Interviewer: What surface of the target does the binder cover?

Designer: A mostly helical, largely hydrophobic face of the cell division protein ZapA from a Crocinitomicaceae bacterium, with strands at one edge. All structures and outcomes here are computed, with no experiment behind them.

Interviewer: The target sequence is: METVKVHIAGRDYPLQAPAAQVERIKQAAEQVNKQFEAFKGQFAVEDAVDLLAMTALHFASEDAVHKRELAVDGLNQPSPSAVQHLDDLSKRIQTLLEV

The starting minibinder, our initial incumbent, is: SERYRRIMAVVELAEEILARLREKLKELYPSIKEMMRLLRRYPGNEGIQRAAAQLAAVAEDVIDKYIAVSLIHIAVRQAAEEEAEAEANS

Structure prediction before any mutation:
């Protein structure tokens, strides 16, 4: 477990995370902030809590199909890579559910 | 207070979203295990590999959304605690 400082909506939050997850957490924070700023500019809303609510609703509704299409474009043959990829995902899911 | 109740409504929204994402994760887990079995049993089957890639993309998307909303949940819970503290000290 490592302490990771993540920046969310203009503030820093210390979080505890496994070293293997730190980069993905930082990438998630970046995506949250990107969407937060988009809503702030699009709707002229300044209240951070309202913007976080809108941002949460955005992630609740996003379609997975476009992400799948991007992931497949570079894969022509690797059957062992596919098993290892799914195994990694299943372990990450198990960790998230144990909390 | 009205501000505290508003912030807590957003906390509750985030918690509802996380609960739904957790249910999706629970459904994905056995699907992933079955796909791994199929990939091992039929190595080189292009249709199975394509289905596995689709399942992986769906799983990655749900995991990413769960982490994103978890971060939002942390931020709004902190906002609620700060509001309660400010109101207690006023």
């Amino acid at each position: 477990m490592e302490t990771v400082k993540v920046h969310i909506a203009g503030r820093d939050y210390p979080l505890q995370a496994p070293a293997a997850q730190v980069e993905r957490i930082k990438q998630a924070a970046e995506q949250v902030n990107k969407q937060f700023e988009a809503f702030k500019g699009q709707f002229a809303v300044e209240d951070a809590v309202d913007l976080l609510a809108m941002t949460a609703l955005h992630f609740a509704s996003e379609d997975a199909v476009h992400k799948r299409e991007l992931a497949v474009d570079g894969l022509n043959q690797p059957s062992p890579s596919a098993v290892q990829h799914l195994d990694d995902l299943s372990k990450r899911i198990q960790t998230l559910l144990e909390v | 207070s009205e501000r505290y109740r508003r912030i807590m409504a957003v906390v509750e929204l985030a918690e509802e979203i996380l609960a739904r994402l957790r249910e999706k994760l629970k459904e994905l887990y056995p699907s992933i295990k079955e796909m791994m079995r199929l990939l091992r049993r039929y190595p080189g089957n292009e249709g199975i590999q394509r289905a596995a890639a689709q399942l992986a993309a769906v799983a990655e998307d749900v995991i990413d959304k769960y982490i994103a909303v978890s971060l939002i949940h942390i931020a709004v819970r902190q906002a609620a605690e700060e509001e309660a503290e400010a109101e207690a000290n006023s």

Take binder mutations R40F, Y66F and I72N. R40 touches target V83, Y66 touches L96, and I72 nestles among V32, L52, T55 and A56. Would this mutant lose its grip?

Designer: Yes, its predicted grip loosens drastically, leaving no reliable pose. Burying a polar asparagine among mostly greasy side chains is a plausible cause, though the other mutations could contribute.

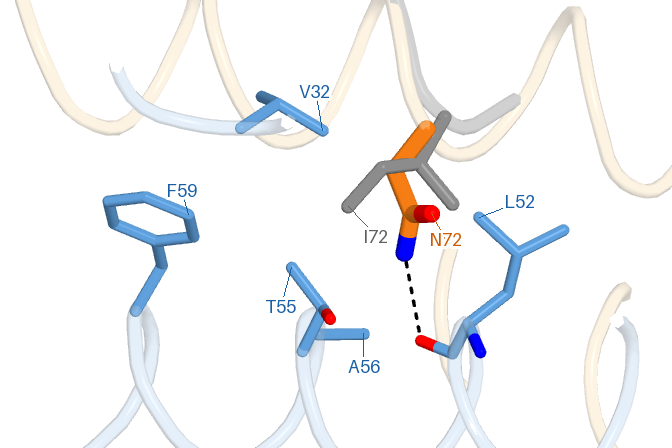
I72N beside target V32, L52, T55 and A56, with the old side chain gray, the new one orange and target residues blue. Each close-up shows one of several predicted models, with close polar atoms joined by dashes; the discussion ignores those that don't recur across predictions.

Interviewer: Next, E60M, I63T and L71Q. E60 pairs with target R24 and hydrogen-bonds to H85, I63 rests on R92, I93 and L96, and L71 on I8, A28 and A29. An improvement?

Designer: No, a large predicted step backward, with no trustworthy placement. Losing a salt bridge and two hydrophobic side chains together may be too much, but I cannot apportion the blame.

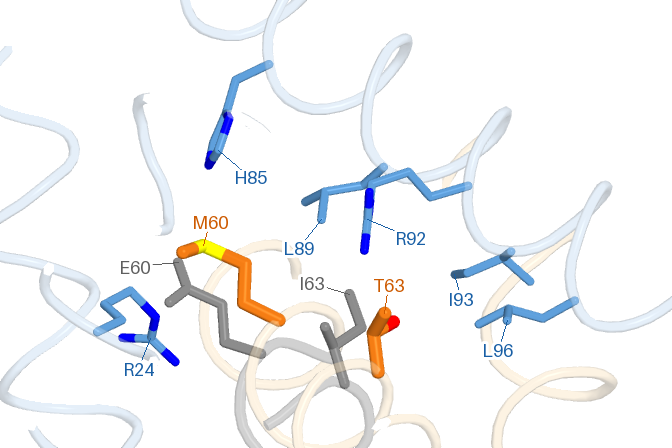
E60M and I63T with target R24, H85, R92, I93 and L96.

Interviewer: Does binding survive K33E, Q49L and A68D? K33 grazes target D87 and S90, Q49 has no lasting partner, and A68 touches F59.

Designer: No, it is predicted to weaken. E33 makes no stable contact, L49 reaches target S79, and D68 sits against Q31, V32 and F59. A carboxylate probably pays to shed water beside those last two, though E33 could also be repelled by target D87.

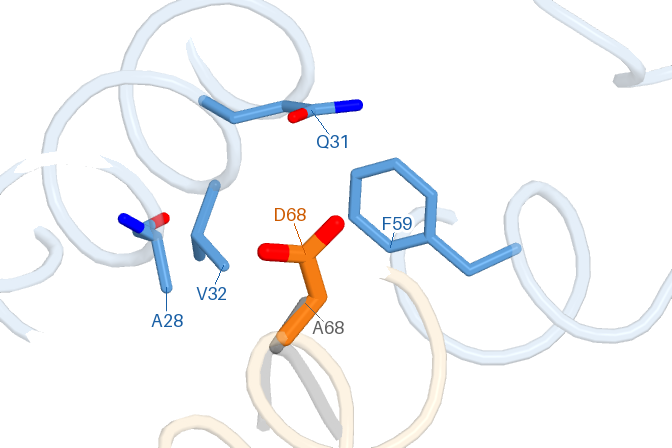
A68D with target Q31, V32 and F59.

Interviewer: Would N45D, A68Q and A79R loosen the grip? N45 is in a loop without a steady partner, A68 touches target F59, and A79 brushes V49.

Designer: No, the modelled grip tightens, and this becomes the incumbent. D45 stays unengaged. Q68 spans target A28, V32 and F59, while R79 hydrogen-bonds to the A9 backbone and leans on R11 despite their like charges. Longer reach may help, but no single mutation can claim the gain.

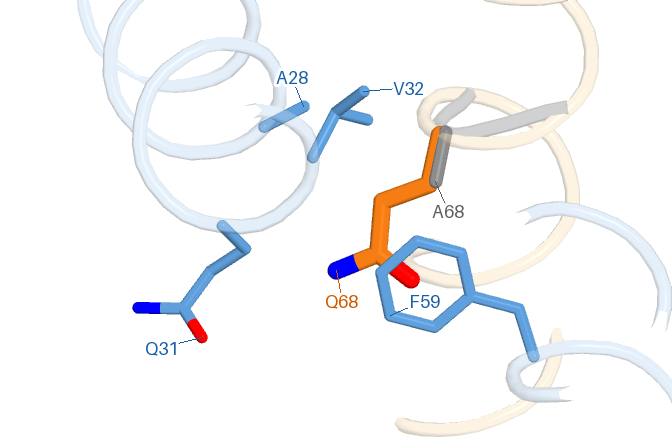
A68Q with target A28, V32 and F59.

Interviewer: Do K33Q, M36R and D61S improve on that? K33 skims target D87 and S90, M36 lies on L86 and D87, and D61 touches K67 near the acidic E62.

Designer: No, the prediction is on par, so the incumbent stays. Q33 and R36 hydrogen-bond to target S90, R36 pairs with D87, and S61 touches A64. Binder L25 and I32 lose some packing, perhaps offsetting the polar gains.

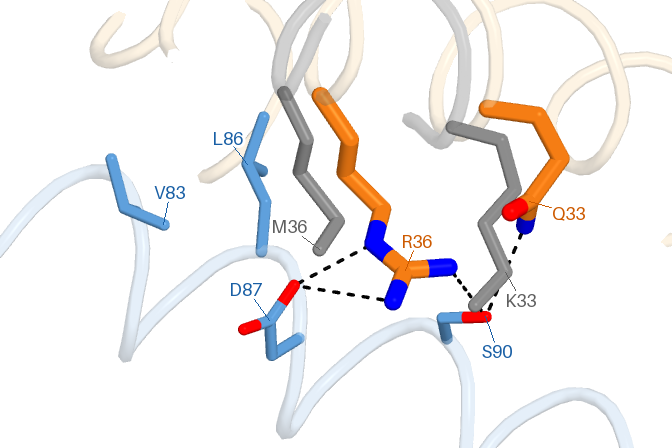
M36R and K33Q with target L86, D87 and S90.

Interviewer: Does binding come through M35N, M36R and I67L intact? Both methionines touch target L86, M36 also meets D87, and I67 lies against R24 and A28.

Designer: Yes, and it is predicted to improve, so all three carry forward. N35 only grazes target L86, and L67 keeps just R24. R36 lies along V83 and L86 and forms a salt bridge with D87, while binder A59 gains target L89. Arginine suits a greasy patch ending in an acid, but it also appeared in the previous, level mutant, so the combination may matter.

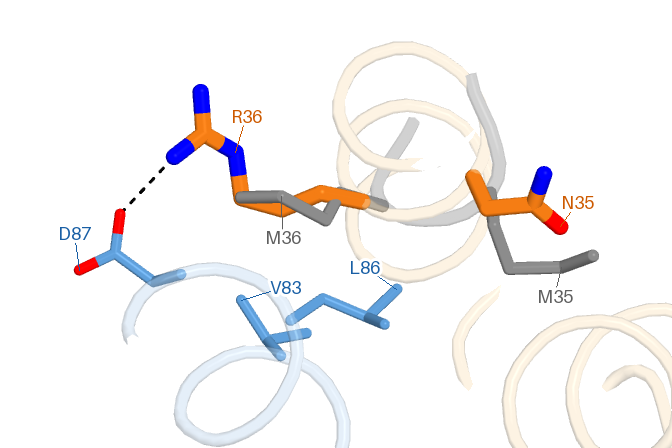
M36R and M35N with target V83, L86 and D87.

Interviewer: Would K26L, A57V and E82F cost any grip? K26 rests on target L97, A57 is just within reach of R68, and E82 pairs with R11.

Designer: No, the expected grip stays about the same. L26 keeps target L97, V57 meets K67 and A71, and F82 finds no steady partner. The salt bridge at this edge seems dispensable, or the new packing compensates.

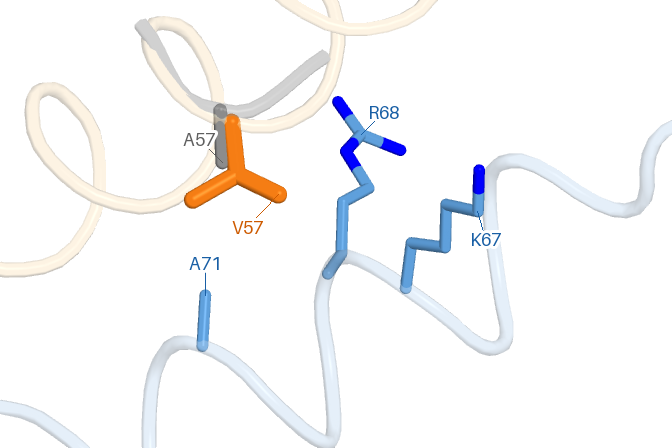
A57V with target K67, R68 and A71.

Interviewer: Consider L39W, D61I and R79E. L39 covers target A82, V83 and L86, and D61 touches A64. R79 hydrogen-bonds to A9 and Y13 and contacts R11 and V49. Is this an advance?

Designer: No, it is modelled as level. W39 keeps only target V83, and I61 adds R68. E79 trades the hydrogen bonds for a salt bridge with R11, suggesting either charge can find a partner here.

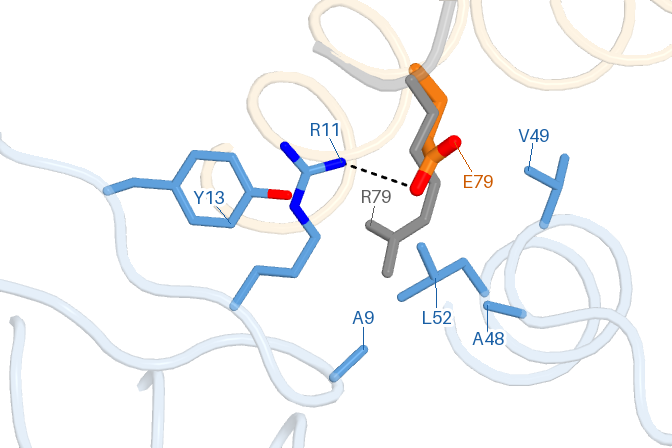
R79E with target A9, R11, Y13 and V49.

Interviewer: Does binding withstand R36M, Q68R and R79M? R36 pairs with target D87, Q68 covers A28, V32 and F59, and R79 bonds to A9 and Y13.

Designer: Yes, intact in the prediction. M36 touches target L86 and D87 without the salt bridge, R68 adds Q31, and M79 settles on L52. Packing can apparently stand in for those polar links.

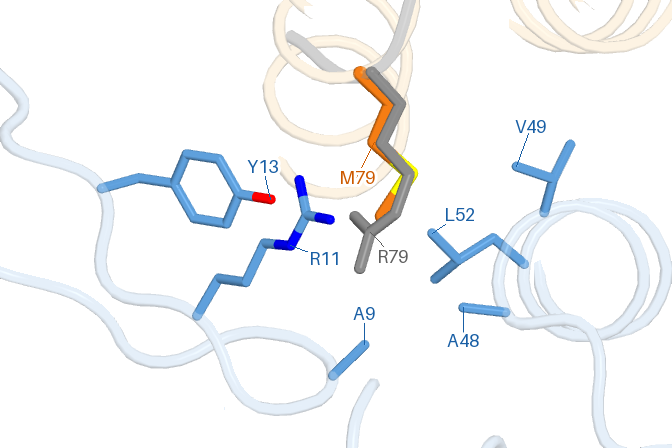
R79M with target A9, R11, Y13 and L52.

Interviewer: What about L25W, I72W and E82Y? L25 fits against target I93, L96 and L97, I72 against V32, L52, T55, A56 and F59, and E82 pairs with R11. Would the grip slip?

Designer: Yes, the computed loss is large, and no dependable pose remains. An aromatic at binder position 82 was tolerated earlier, so I suspect one or both tryptophans overfill sites that suit smaller hydrophobic residues.

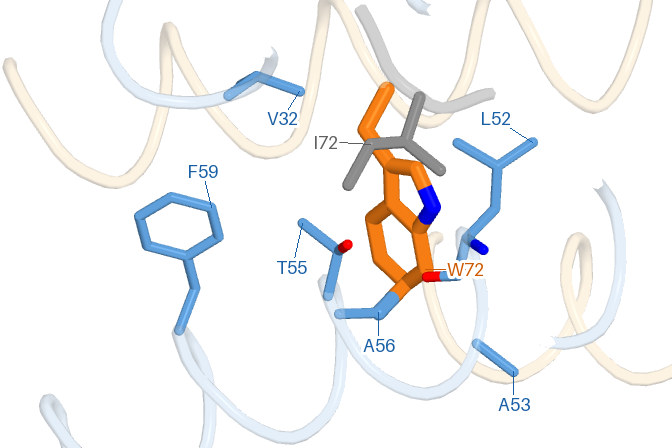
I72W with target V32, L52, T55, A56 and F59.

Interviewer: Do L25M, D64H and Q68V beat the incumbent? L25 meets target I93, L96 and L97, D64 now lacks a steady partner, and Q68 meets A28, V32 and F59.

Designer: No, they are predicted to match it. M25 and V68 keep the same partners, and H64 reaches target Q31. Flexible methionine presumably fits where leucine does, and position 68 seems not to need an amide.

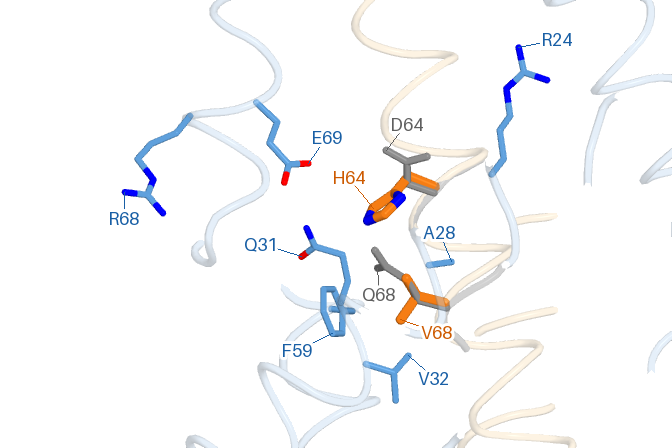
Q68V and D64H with target A28, Q31, V32 and F59.

Interviewer: Does binding hold through I7Y, I63L and K65Q? I7 touches target V49, I63 touches R92, I93 and L96, and K65 lies on F59.

Designer: Yes, it holds as modelled. Y7 keeps target V49, L63 lets go of L96, and Q65 hydrogen-bonds to the F59 backbone. These look like roughly even trades.

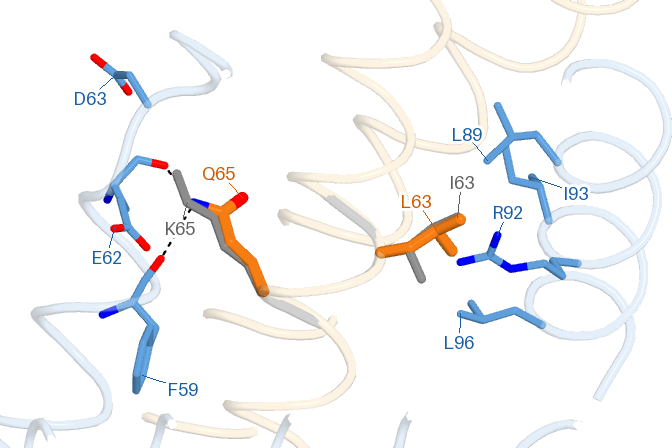
K65Q and I63L with target F59, R92, I93 and L96.

Interviewer: Would A57Q, I63F and Q68S weaken the hold? A57 skirts target R68, I63 sits on R92, I93 and L96, and Q68 on A28, V32 and F59.

Designer: No, the predicted hold is much the same. Q57 meets target E69, F63 keeps all three partners, and S68 retains only F59. So position 63 appears to have room for a ring, and length at 68 looks optional.

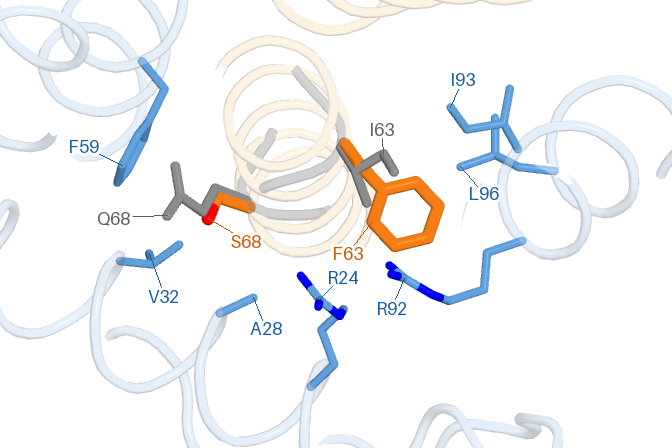
I63F and Q68S with target F59, R92, I93 and L96.

Interviewer: Are Y29K, R36M and A56S a step up? Y29 covers target S90, I93 and Q94, R36 pairs with D87, and A56 lightly touches H85, L86 and L89.

Designer: No, the computed result is a tie. K29 keeps target I93 and hydrogen-bonds to Q94, M36 lies on L86 and D87, and S56 remains marginal. Again the D87 salt bridge seems unnecessary.

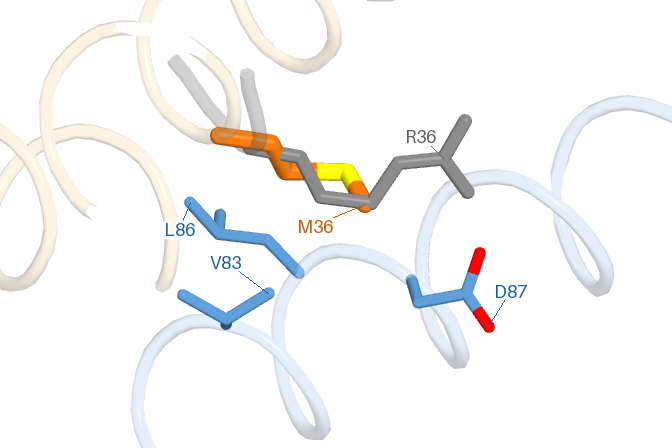
R36M with target V83, L86 and D87.

Interviewer: Does binding survive Q54N, I63K and V69T? Q54 has no regular partner, I63 contacts target R92, I93 and L96, and V69 brushes A56 and F59.

Designer: Yes, it is expected to stay level, although the pose shifts. K63 now lies against target R24, N54 grazes L70, and T69 has no stable contact. Binder R22 loses target L96 and L97, while binder K65 pairs with target E62. The shift may accommodate the lysine, so this does not show that the original site accepts a charge.

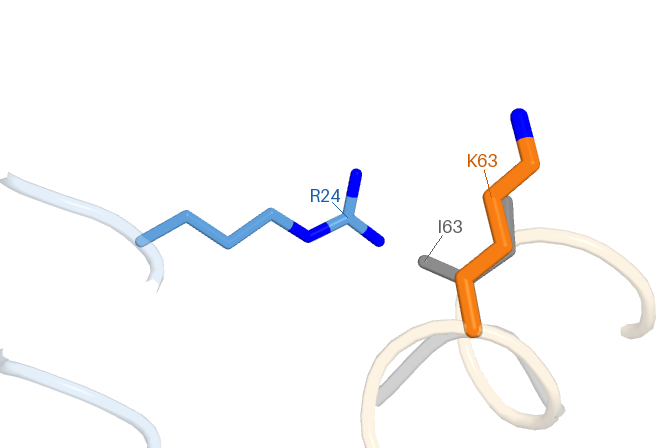
I63K with target R24, the old binder laid onto the new pose.

Interviewer: Would I32V, R40H and Q68V give up any grip? I32 touches target L86 and S90, R40 touches V83, and Q68 touches A28, V32 and F59.

Designer: No, the modelled grip is about equal. Binder V32 meets target L89, S90 and I93, H40 adds a hydrogen bond to D87, and V68 adds Q31. The contacts seem to rearrange without net benefit.

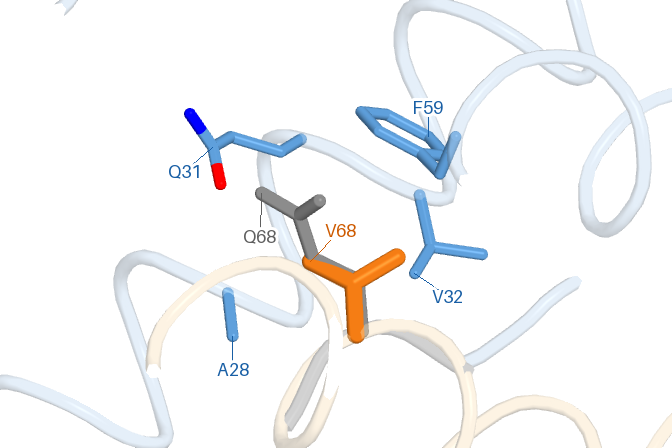
Q68V with target A28, Q31, V32 and F59.

Interviewer: Which design comes out best overall?

Designer: The incumbent carrying N45D, A68Q and A79R plus M35N, M36R and I67L. Its predicted binding is far better than the start's, with a confidently modelled interface. Its sequence is: SERYRRIMAVVELAEEILARLREKLKELYPSIKENRRLLRRYPGDEGIQRAAAQLAAVAEDVIDKYLQVSLIHIAVRQRAEEEAEAEANS

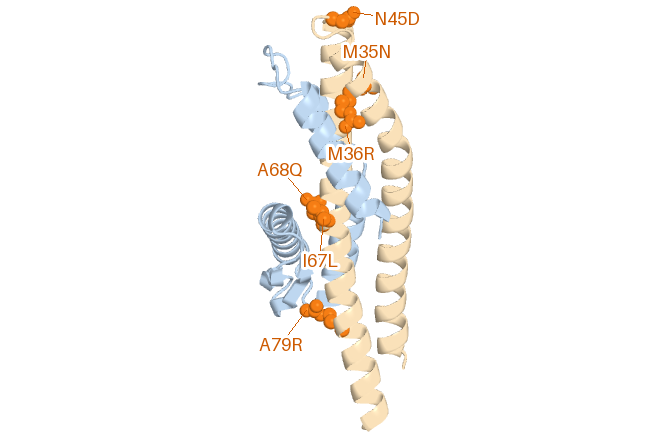
The whole final complex, target pale blue and binder pale orange, with side chains that differ from the start as orange spheres.

Interviewer: What does this target want from a binder?

Designer: The predictions favor medium-sized hydrophobic side chains at the center: binder I72 against target V32, L52 and A56, L71 against I8, A28 and A29, and leucine or methionine at 25 against I93, L96 and L97. Binder position 63 keeps its site with isoleucine, leucine or phenylalanine. They also favor retaining binder E60 beside target R24, H85 and R92. Binder R3 and R6 pair with target D47 and D50, but their importance is untested.

Other positions are more forgiving. The binder accepts arginine or methionine at 36, either charge or methionine at 79, and glutamine, arginine, valine or serine at 68. Extra salt bridges there bring no dependable predicted gain.

The things to avoid are polar residues at binder 71 and 72, tryptophan at 25 or 72, and aspartate at 68. Each appeared only alongside other mutations, so these cautions are inferences.